Side-chain edits to a minibinder against a YCII-related domain-containing protein

The target was a bacterial YCII-related domain-containing protein.

Target sequence: MPFCHVAITAAPDYLTRRAQHRDAHLARLMALRASGFVVGGGPAPDGKTADIFYRVPDPPDIARVVEEDPYFKGGVWTAYTPAVFDQFLEPWRQPPLVIDGSRAATIVEGRAADADMADFALVEARGAGRLLFGGFFPGGRTLAVMASADAAEAVGGLAETGFWEGQSLTARPWLYVL

Starting binder sequence: DEEEEESMEEIPEILQELIRATRKFASYLAREADDDDDFDDDDDDHDETDRVVIFILRALIFLLIQLIEFL

This is the structural model for those sequences.
Amino acid sequence: MPFCHVAITAAPDYLTRRAQHRDAHLARLMALRASGFVVGGGPAPDGKTADIFYRVPDPPDIARVVEEDPYFKGGVWTAYTPAVFDQFLEPWRQPPLVIDGSRAATIVEGRAADADMADFALVEARGAGRLLFGGFFPGGRTLAVMASADAAEAVGGLAETGFWEGQSLTARPWLYVL
Amino acid sequence: DEEEEESMEEIPEILQELIRATRKFASYLAREADDDDDFDDDDDDHDETDRVVIFILRALIFLLIQLIEFL
């Protein structure tokens, strides 16, 4: 079953634009998660970007799924970049909705040097509670949503394994809304 | 029974992860068996292999725990 990451760019004035669309946006995301079509989502703390993770049976539908969102229709989201995971590790548990910014995480991206061992590393990290979810795109590119809000801790948890190319791991802050 | 067959055809995602991880481990072990034919007497290779195997087993154990929770 295909899982897709969608990197989203928000309008510069997204706070003004979102006021009238936020309830519909959140209600739609929660309905999609209840139906199994959204795995996770949330914005960067600065609100300039967001990341949504969808489960779509047919990847060409991802454009429609994103463009039907009230935030896209309302101009809160101005651009998006989809990518289909080659392999995805689902969240162990679905958490409650948190919209006050209190559940911070870190998105870590990089390139696997040893694909099978990097896979084992993410499986181990998820089991231990260090990885929330994530996976690999074709060519070994990794996106891992790490539970720690400390960027150095989040990167270090993967870097210390040695299974990612040196200096390829980067971190960015993320708010784990759903 | 049709319900049992549908359940088998709808393999839970956690079981699919476990099957894939098991295949990767088997491949790792096959590669290690081939490498044992070289002339390297260095005990460090065995220590590193032991560490890697333990790490893989830890990942597999987490998948088994997750599967047990699913059941």

All structures and binding effects described here were computed, and none was measured in an experiment.

Trial 1. With F25L, F55M and A59E, computed binding went down sharply. In the starting design, binder Phe55 and Ala59 on helix 3 lay against the target helix bearing Phe120 and Glu124, while Phe25 on binder helix 2 grazed Phe120. A glutamate at position 59 would bring bulk and negative charge close to target Glu124, a plausible source of trouble. The variant could not be placed reliably on the target, so its contacts were unknown, and the starting design remained the incumbent.

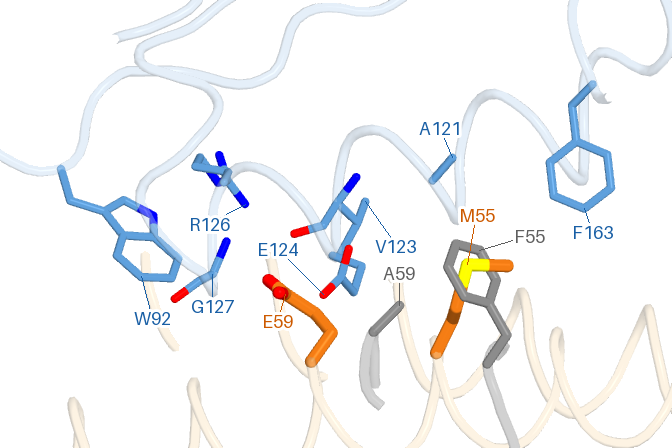
F55M and A59E are shown with target Ala121, Val123 and Glu124, with old side chains in gray, new ones in orange and target residues in blue. These views use one predicted model apiece and draw its polar contacts as dashes; only those that persist from model to model count as bonds in the text.

Trial 2. R20E, R31L and F62M were predicted to weaken binding greatly. On binder helix 2, Arg20 had rested on target Gln87 and Arg31 had just reached target Asp116. The ring of binder Phe62 had covered target Glu124, Gly127 and Ala128, where small residues leave a surface suited to a flat side chain. No dependable binding mode emerged, and either the charge reversal or the loss of the ring could have contributed.

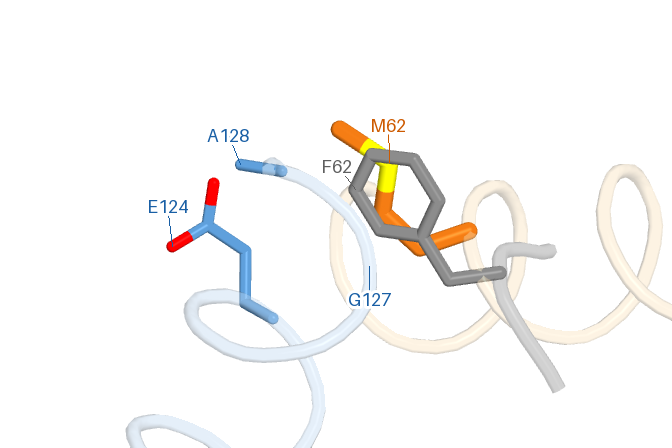
F62M is shown with target Glu124, Gly127 and Ala128.

Trial 3. After V52Y, L63F and E69M, the modelled interface deteriorated severely. Along binder helix 3, Val52 had met target Met117, Leu63 had met target Val123, and Glu69 had formed a hydrogen bond to target Trp92 and a salt bridge to Arg93. The aromatic rings may have fitted poorly, and methionine could not supply the polar bonds, but the variant's position was too uncertain to tell.

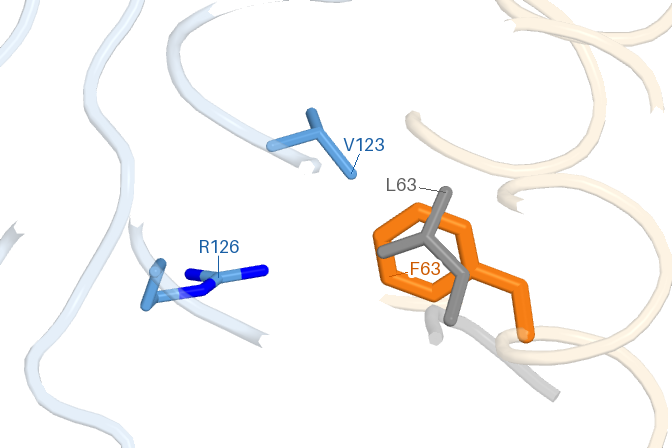
L63F is shown with target Val123 and Arg126, with the variant laid onto the incumbent's pose.

Trial 4. R20G, A59L and F62L sent computed binding far down, leaving no trustworthy complex. Glycine removed the binder side chain that had touched target Gln87, and it also tends to loosen helices. Leucine at position 62 gave up the ring over target Gly127. At position 59 it demanded more room among target Phe120, Val123 and Glu124, and it may have crowded this site much as glutamate would.

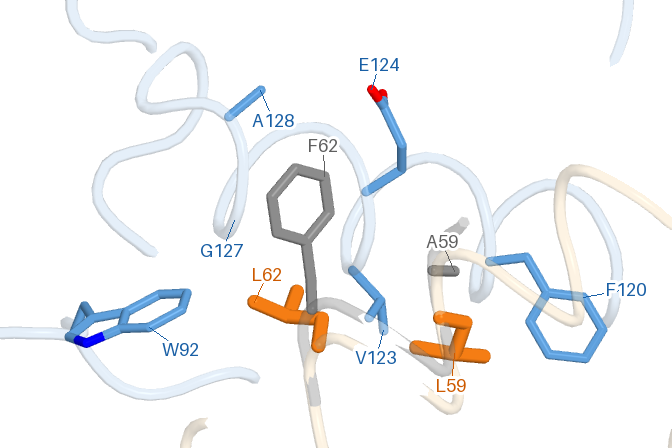
F62L and A59L are superimposed on the incumbent's pose beside target Phe120, Val123, Glu124 and Gly127.

Trial 5. The edits E13T, E17Y and F62Y were predicted to weaken binding. Binder Glu13 and Glu17, on helix 2, had formed salt bridges with target Arg55 and Arg126, respectively. Thr13 made no lasting contact, whereas Tyr17 lay against target Leu89, Asp119 and Val123 and hydrogen-bonded to Asp119. Binder Tyr62 stayed over target Glu124 and Gly127, exchanging Ala128 for Trp92. Meanwhile, binder Lys24 lost its hydrogen bond to target Gln87 and its packing against Asp119. The new contacts apparently failed to repay those given up, though no single edit could be blamed.

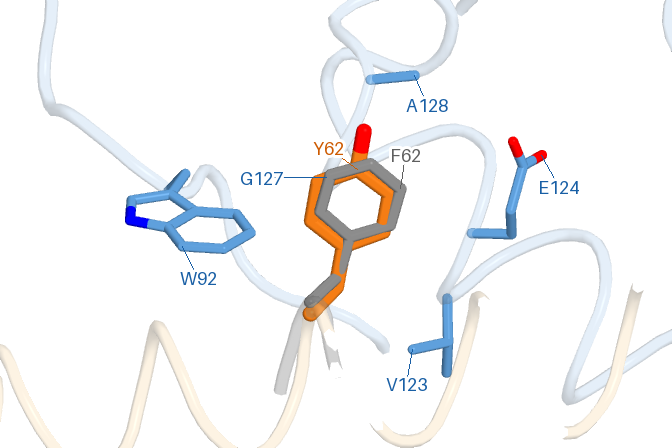
F62Y is shown with target Trp92, Glu124, Gly127 and Ala128.

Trial 6. Combining I65M, Q66V and E69S made the modelled interface deteriorate badly. The original residues, near the end of binder helix 3, had all gathered around target Trp92, with Gln66 also hydrogen-bonded to target Arg126 and Glu69 paired with target Arg93. Valine's side chain cannot form a hydrogen bond, and serine is short and uncharged. This end of the helix may therefore have lost its hold, although the model gave no clear placement to confirm it.

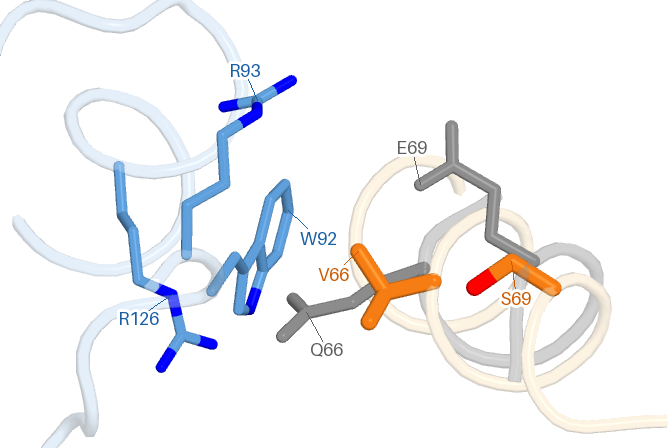
Q66V and E69S are shown with target Trp92, Arg93 and Arg126.

Trial 7. For K24L, F25Y and R31K, computed binding went down steeply. Binder Lys24 had reached from helix 2 to form salt bridges with target Asp116 and Asp119 and a hydrogen bond with Gln87, while also lying against Phe120. Leucine can mimic only the nonpolar part of a lysine. Since binder Phe25 and Arg31 had made only marginal contact, the lost charge was the likeliest cause, though the variant's own contacts were unresolved.

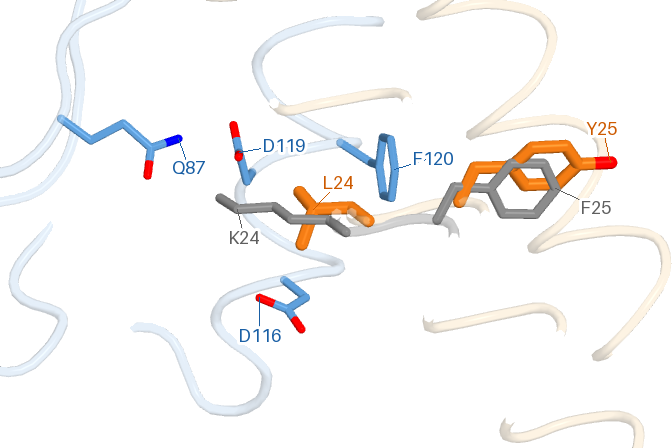
K24L and F25Y are shown with target Gln87, Asp116, Asp119 and Phe120.

Trial 8. F25Y, A59V and Q66N together were predicted to weaken binding substantially, and the binder found no settled orientation. Asparagine is shorter than glutamine and might not have reached target Arg126 from position 66. Valine put a branched side chain, less favorable in a helix, where binder Ala59 had sat against target Phe120, Val123 and Glu124. The result was consistent with a tight space there, without isolating it.

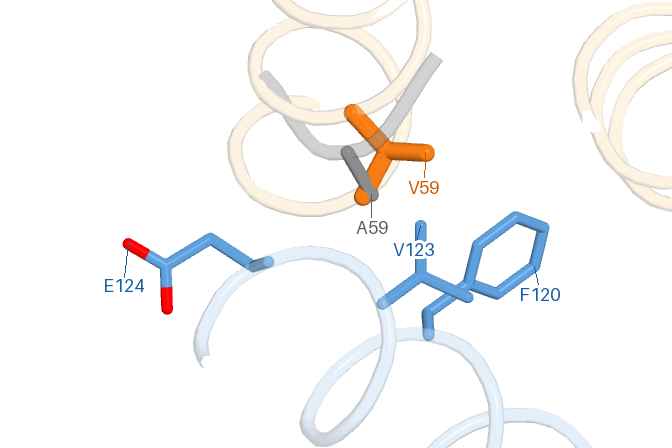
A59V is shown with target Phe120, Val123 and Glu124.

Trial 9. Under R31M, L63A and E69Q, the modelled interface deteriorated sharply, and no new contacts could be assigned. Binder Arg31 had been peripheral, which made the other edits more plausible causes. Alanine removed most of the side chain with which binder Leu63 had met target Val123. Glutamine at position 69 could in principle still hydrogen-bond to target Trp92, but it had no charge to pair with Arg93.

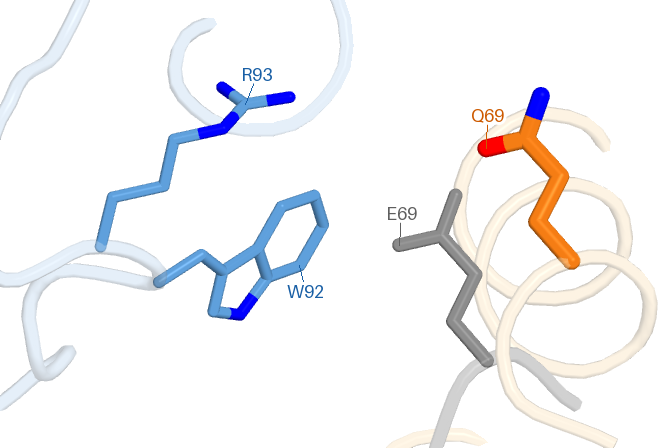
E69Q is shown with target Trp92 and Arg93.

Trial 10. E13A, L63Q and I65M brought computed binding down by a wide margin. Binder Ala13 lost the salt bridge to target Arg55 and only brushed Glu90. Binder Gln63 stayed against target Val123 and added a hydrogen bond to Arg126. However, Met65 did not keep the contact that Ile65 had made with target Trp92, and the unedited binder Glu69 lost both its packing and its hydrogen bond there. The added polar bond seemed a poor exchange for these losses.

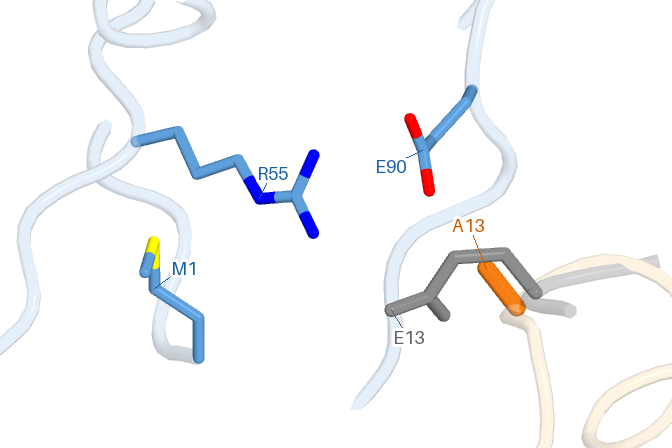
E13A is shown with target Met1, Arg55 and Glu90.

Trial 11. The set E17V, V52F and L63G was predicted to weaken binding severely. Valine removed the binder charge that had paired with target Arg126, phenylalanine added bulk where Val52 had met target Met117, and glycine left no side chain to cover target Val123. Glycine may also have destabilized binder helix 3. The complex was too poorly defined to separate these possibilities.

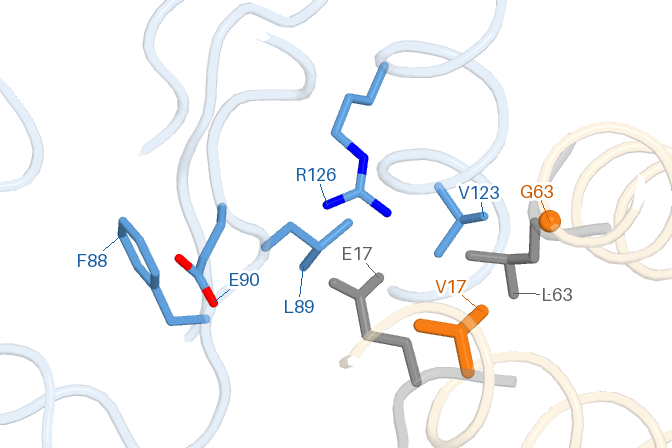
E17V and L63G are overlaid on the incumbent's pose with target Leu89, Val123 and Arg126.

Trial 12. With A21L, I56Q and Q66H, computed binding went up, and the variant became the incumbent. Binder Ala21 on helix 2 had scarcely reached target Phe120, whereas Leu21 lay against Asp119, Phe120 and Val123, plausibly filling a largely nonpolar gap. On binder helix 3, Gln56 kept the contacts with target Met117 and Phe120, and His66 stayed on target Trp92 but lost the hydrogen bond to Arg126. The whole binder also shifted. Its Arg20 gained a hydrogen bond to target Gln87 and a salt bridge to Asp119, and its Arg51 hydrogen-bonded to the backbone of target Thr161. In exchange, binder Glu13 lost its bridge to target Arg55, and binder Lys24 lost its bond to Gln87 and its packing against Asp119. Leu21 offered the simplest explanation, but the gain belonged to the edits jointly.

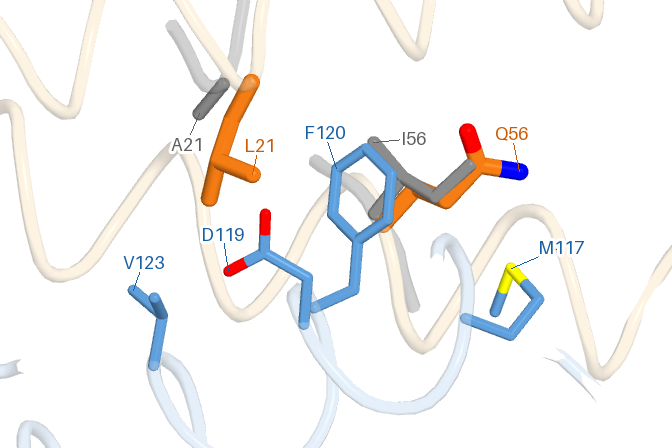
I56Q and A21L are shown with target Met117, Asp119, Phe120 and Val123.

Trial 13. When S7R, L21E and F62M were added to the new incumbent, the modelled interface deteriorated drastically and had no reliable geometry. Ser7, on binder helix 1, had made no persistent contact with the target. Glutamate at position 21 would face the nonpolar target Phe120 and Val123 and the like charge of Asp119, a probable mismatch. Methionine again removed the binder's ring over target Gly127 and Ala128, which may have added to the cost.

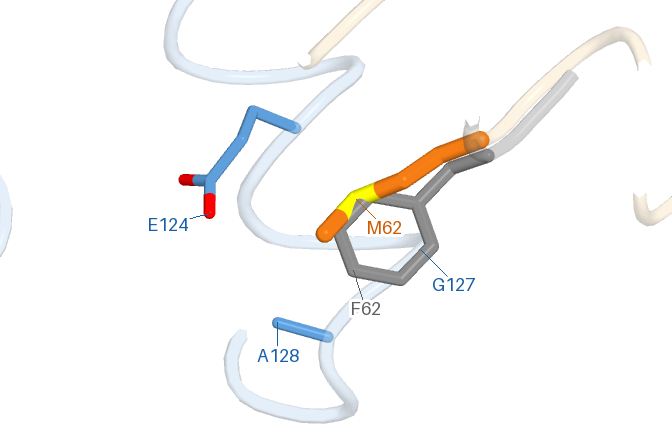
F62M is shown beside target Glu124, Gly127 and Ala128.

Trial 14. V52K, F55L and F62Y were predicted to strengthen binding, and all were carried forward. Binder Lys52 kept valine's contact with target Met117 and also reached Phe163, presumably through its long hydrocarbon stem. Binder Phe55 had by then been lying against target Ala121, Thr161 and Phe163, and Leu55 traded Thr161 for Glu124. Tyr62 covered the same target residues as Phe62. Elsewhere, binder Leu63 gained contact with target Trp92, while Leu21 lost its packing against target Asp119. Tyr62 had also been present in trial 5, so it appeared acceptable without being a proven source of the gain.

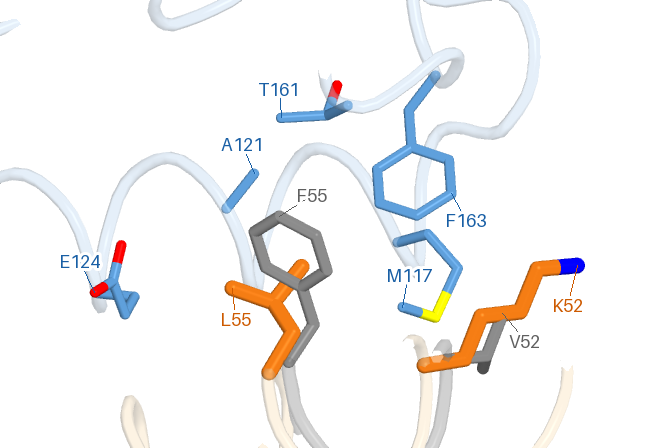
F55L and V52K are shown with target Met117, Ala121, Glu124, Thr161 and Phe163.

Trial 15. Following K24H, F25E and Y62M, computed binding went down. Binder His24 still touched target Asp116 and Phe120 but lost lysine's salt bridges to Asp116 and Asp119, as expected of a shorter, mostly neutral side chain. Glu25 only skimmed target Phe120, as Phe25 had, while bringing negative charge toward an acidic region. Met62 retained the contacts with target Glu124, Gly127 and Ala128, so these did not explain any cost of removing the ring. The lost salt bridges were the most evident candidate.

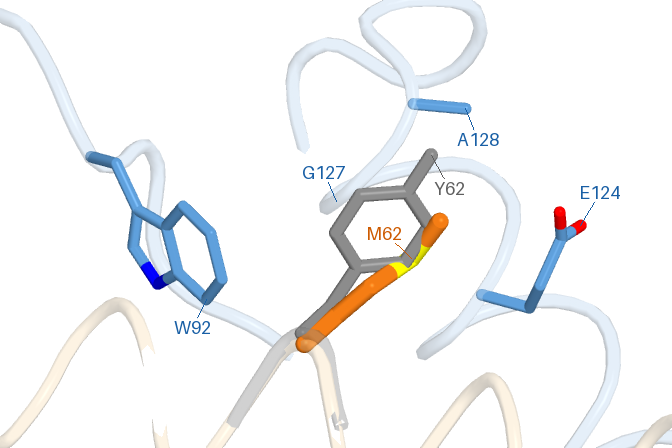
Y62M is shown with target Trp92, Glu124, Gly127 and Ala128.

Trial 16. R31D, L60I and E69S left computed binding about the same, and the incumbent was kept. Binder positions 31 and 69 made no stable target contact before or after the edits, Glu69 having already lost its original partners. On binder helix 3, Ile60 sat against target Phe120, which Leu60 had only grazed, but the closer fit brought no evident benefit.

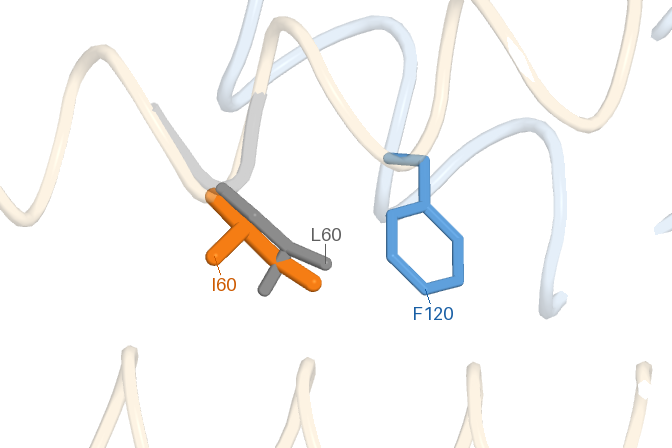
L60I is shown with target Phe120.

The best design came from trial 14 and carried A21L, V52K, F55L, I56Q, F62Y and Q66H. Its computed binding was far above that of the starting design, and its interface was modelled with confidence.

Final binder sequence: DEEEEESMEEIPEILQELIRLTRKFASYLAREADDDDDFDDDDDDHDETDRKVILQLRALIYLLIHLIEFL

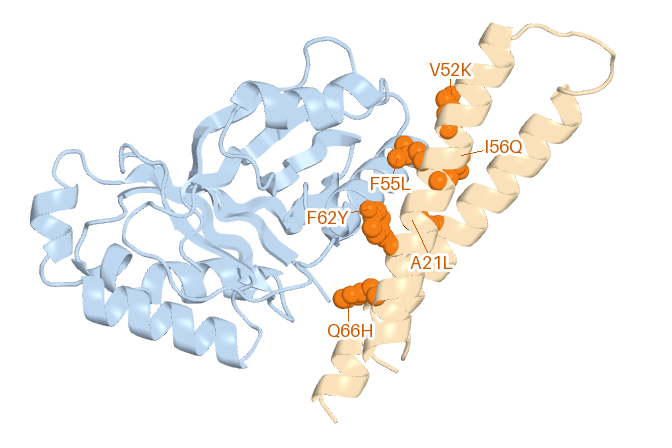
The whole final complex is shown with the target in pale blue, the binder in pale orange and the side chains that differ from the start as orange spheres.

The predictions favored a binder that covered the target helix from Asp116 to Ala128 with closely fitted side chains. At the center, this meant leucine at binder position 21 against target Phe120 and Val123, a small alanine at 59, leucine at 63 against Val123 and Trp92, and an aromatic ring at 62 over Gly127 and Ala128. At one end, binder Lys52, Leu55 and Gln56 covered the patch around target Met117 and Phe163, where polar side chains could also supply packing. At the other, binder His66 rested on target Trp92.

Around that center, the predictions favored complementary charges: binder Arg20 and Lys24 toward the acidic patch of target Asp116 and Asp119, binder Glu17 toward Arg126, and binder Arg58 toward Glu124. Binder positions 31 and 69 tolerated change in the final pose. The predictions disfavored designs that enlarged Ala59, placed an acid at 21, replaced Leu63, or removed the ring at 62 or the charge at 17, 20 or 24. Because edits always came in groups, each of these preferences remained an inference.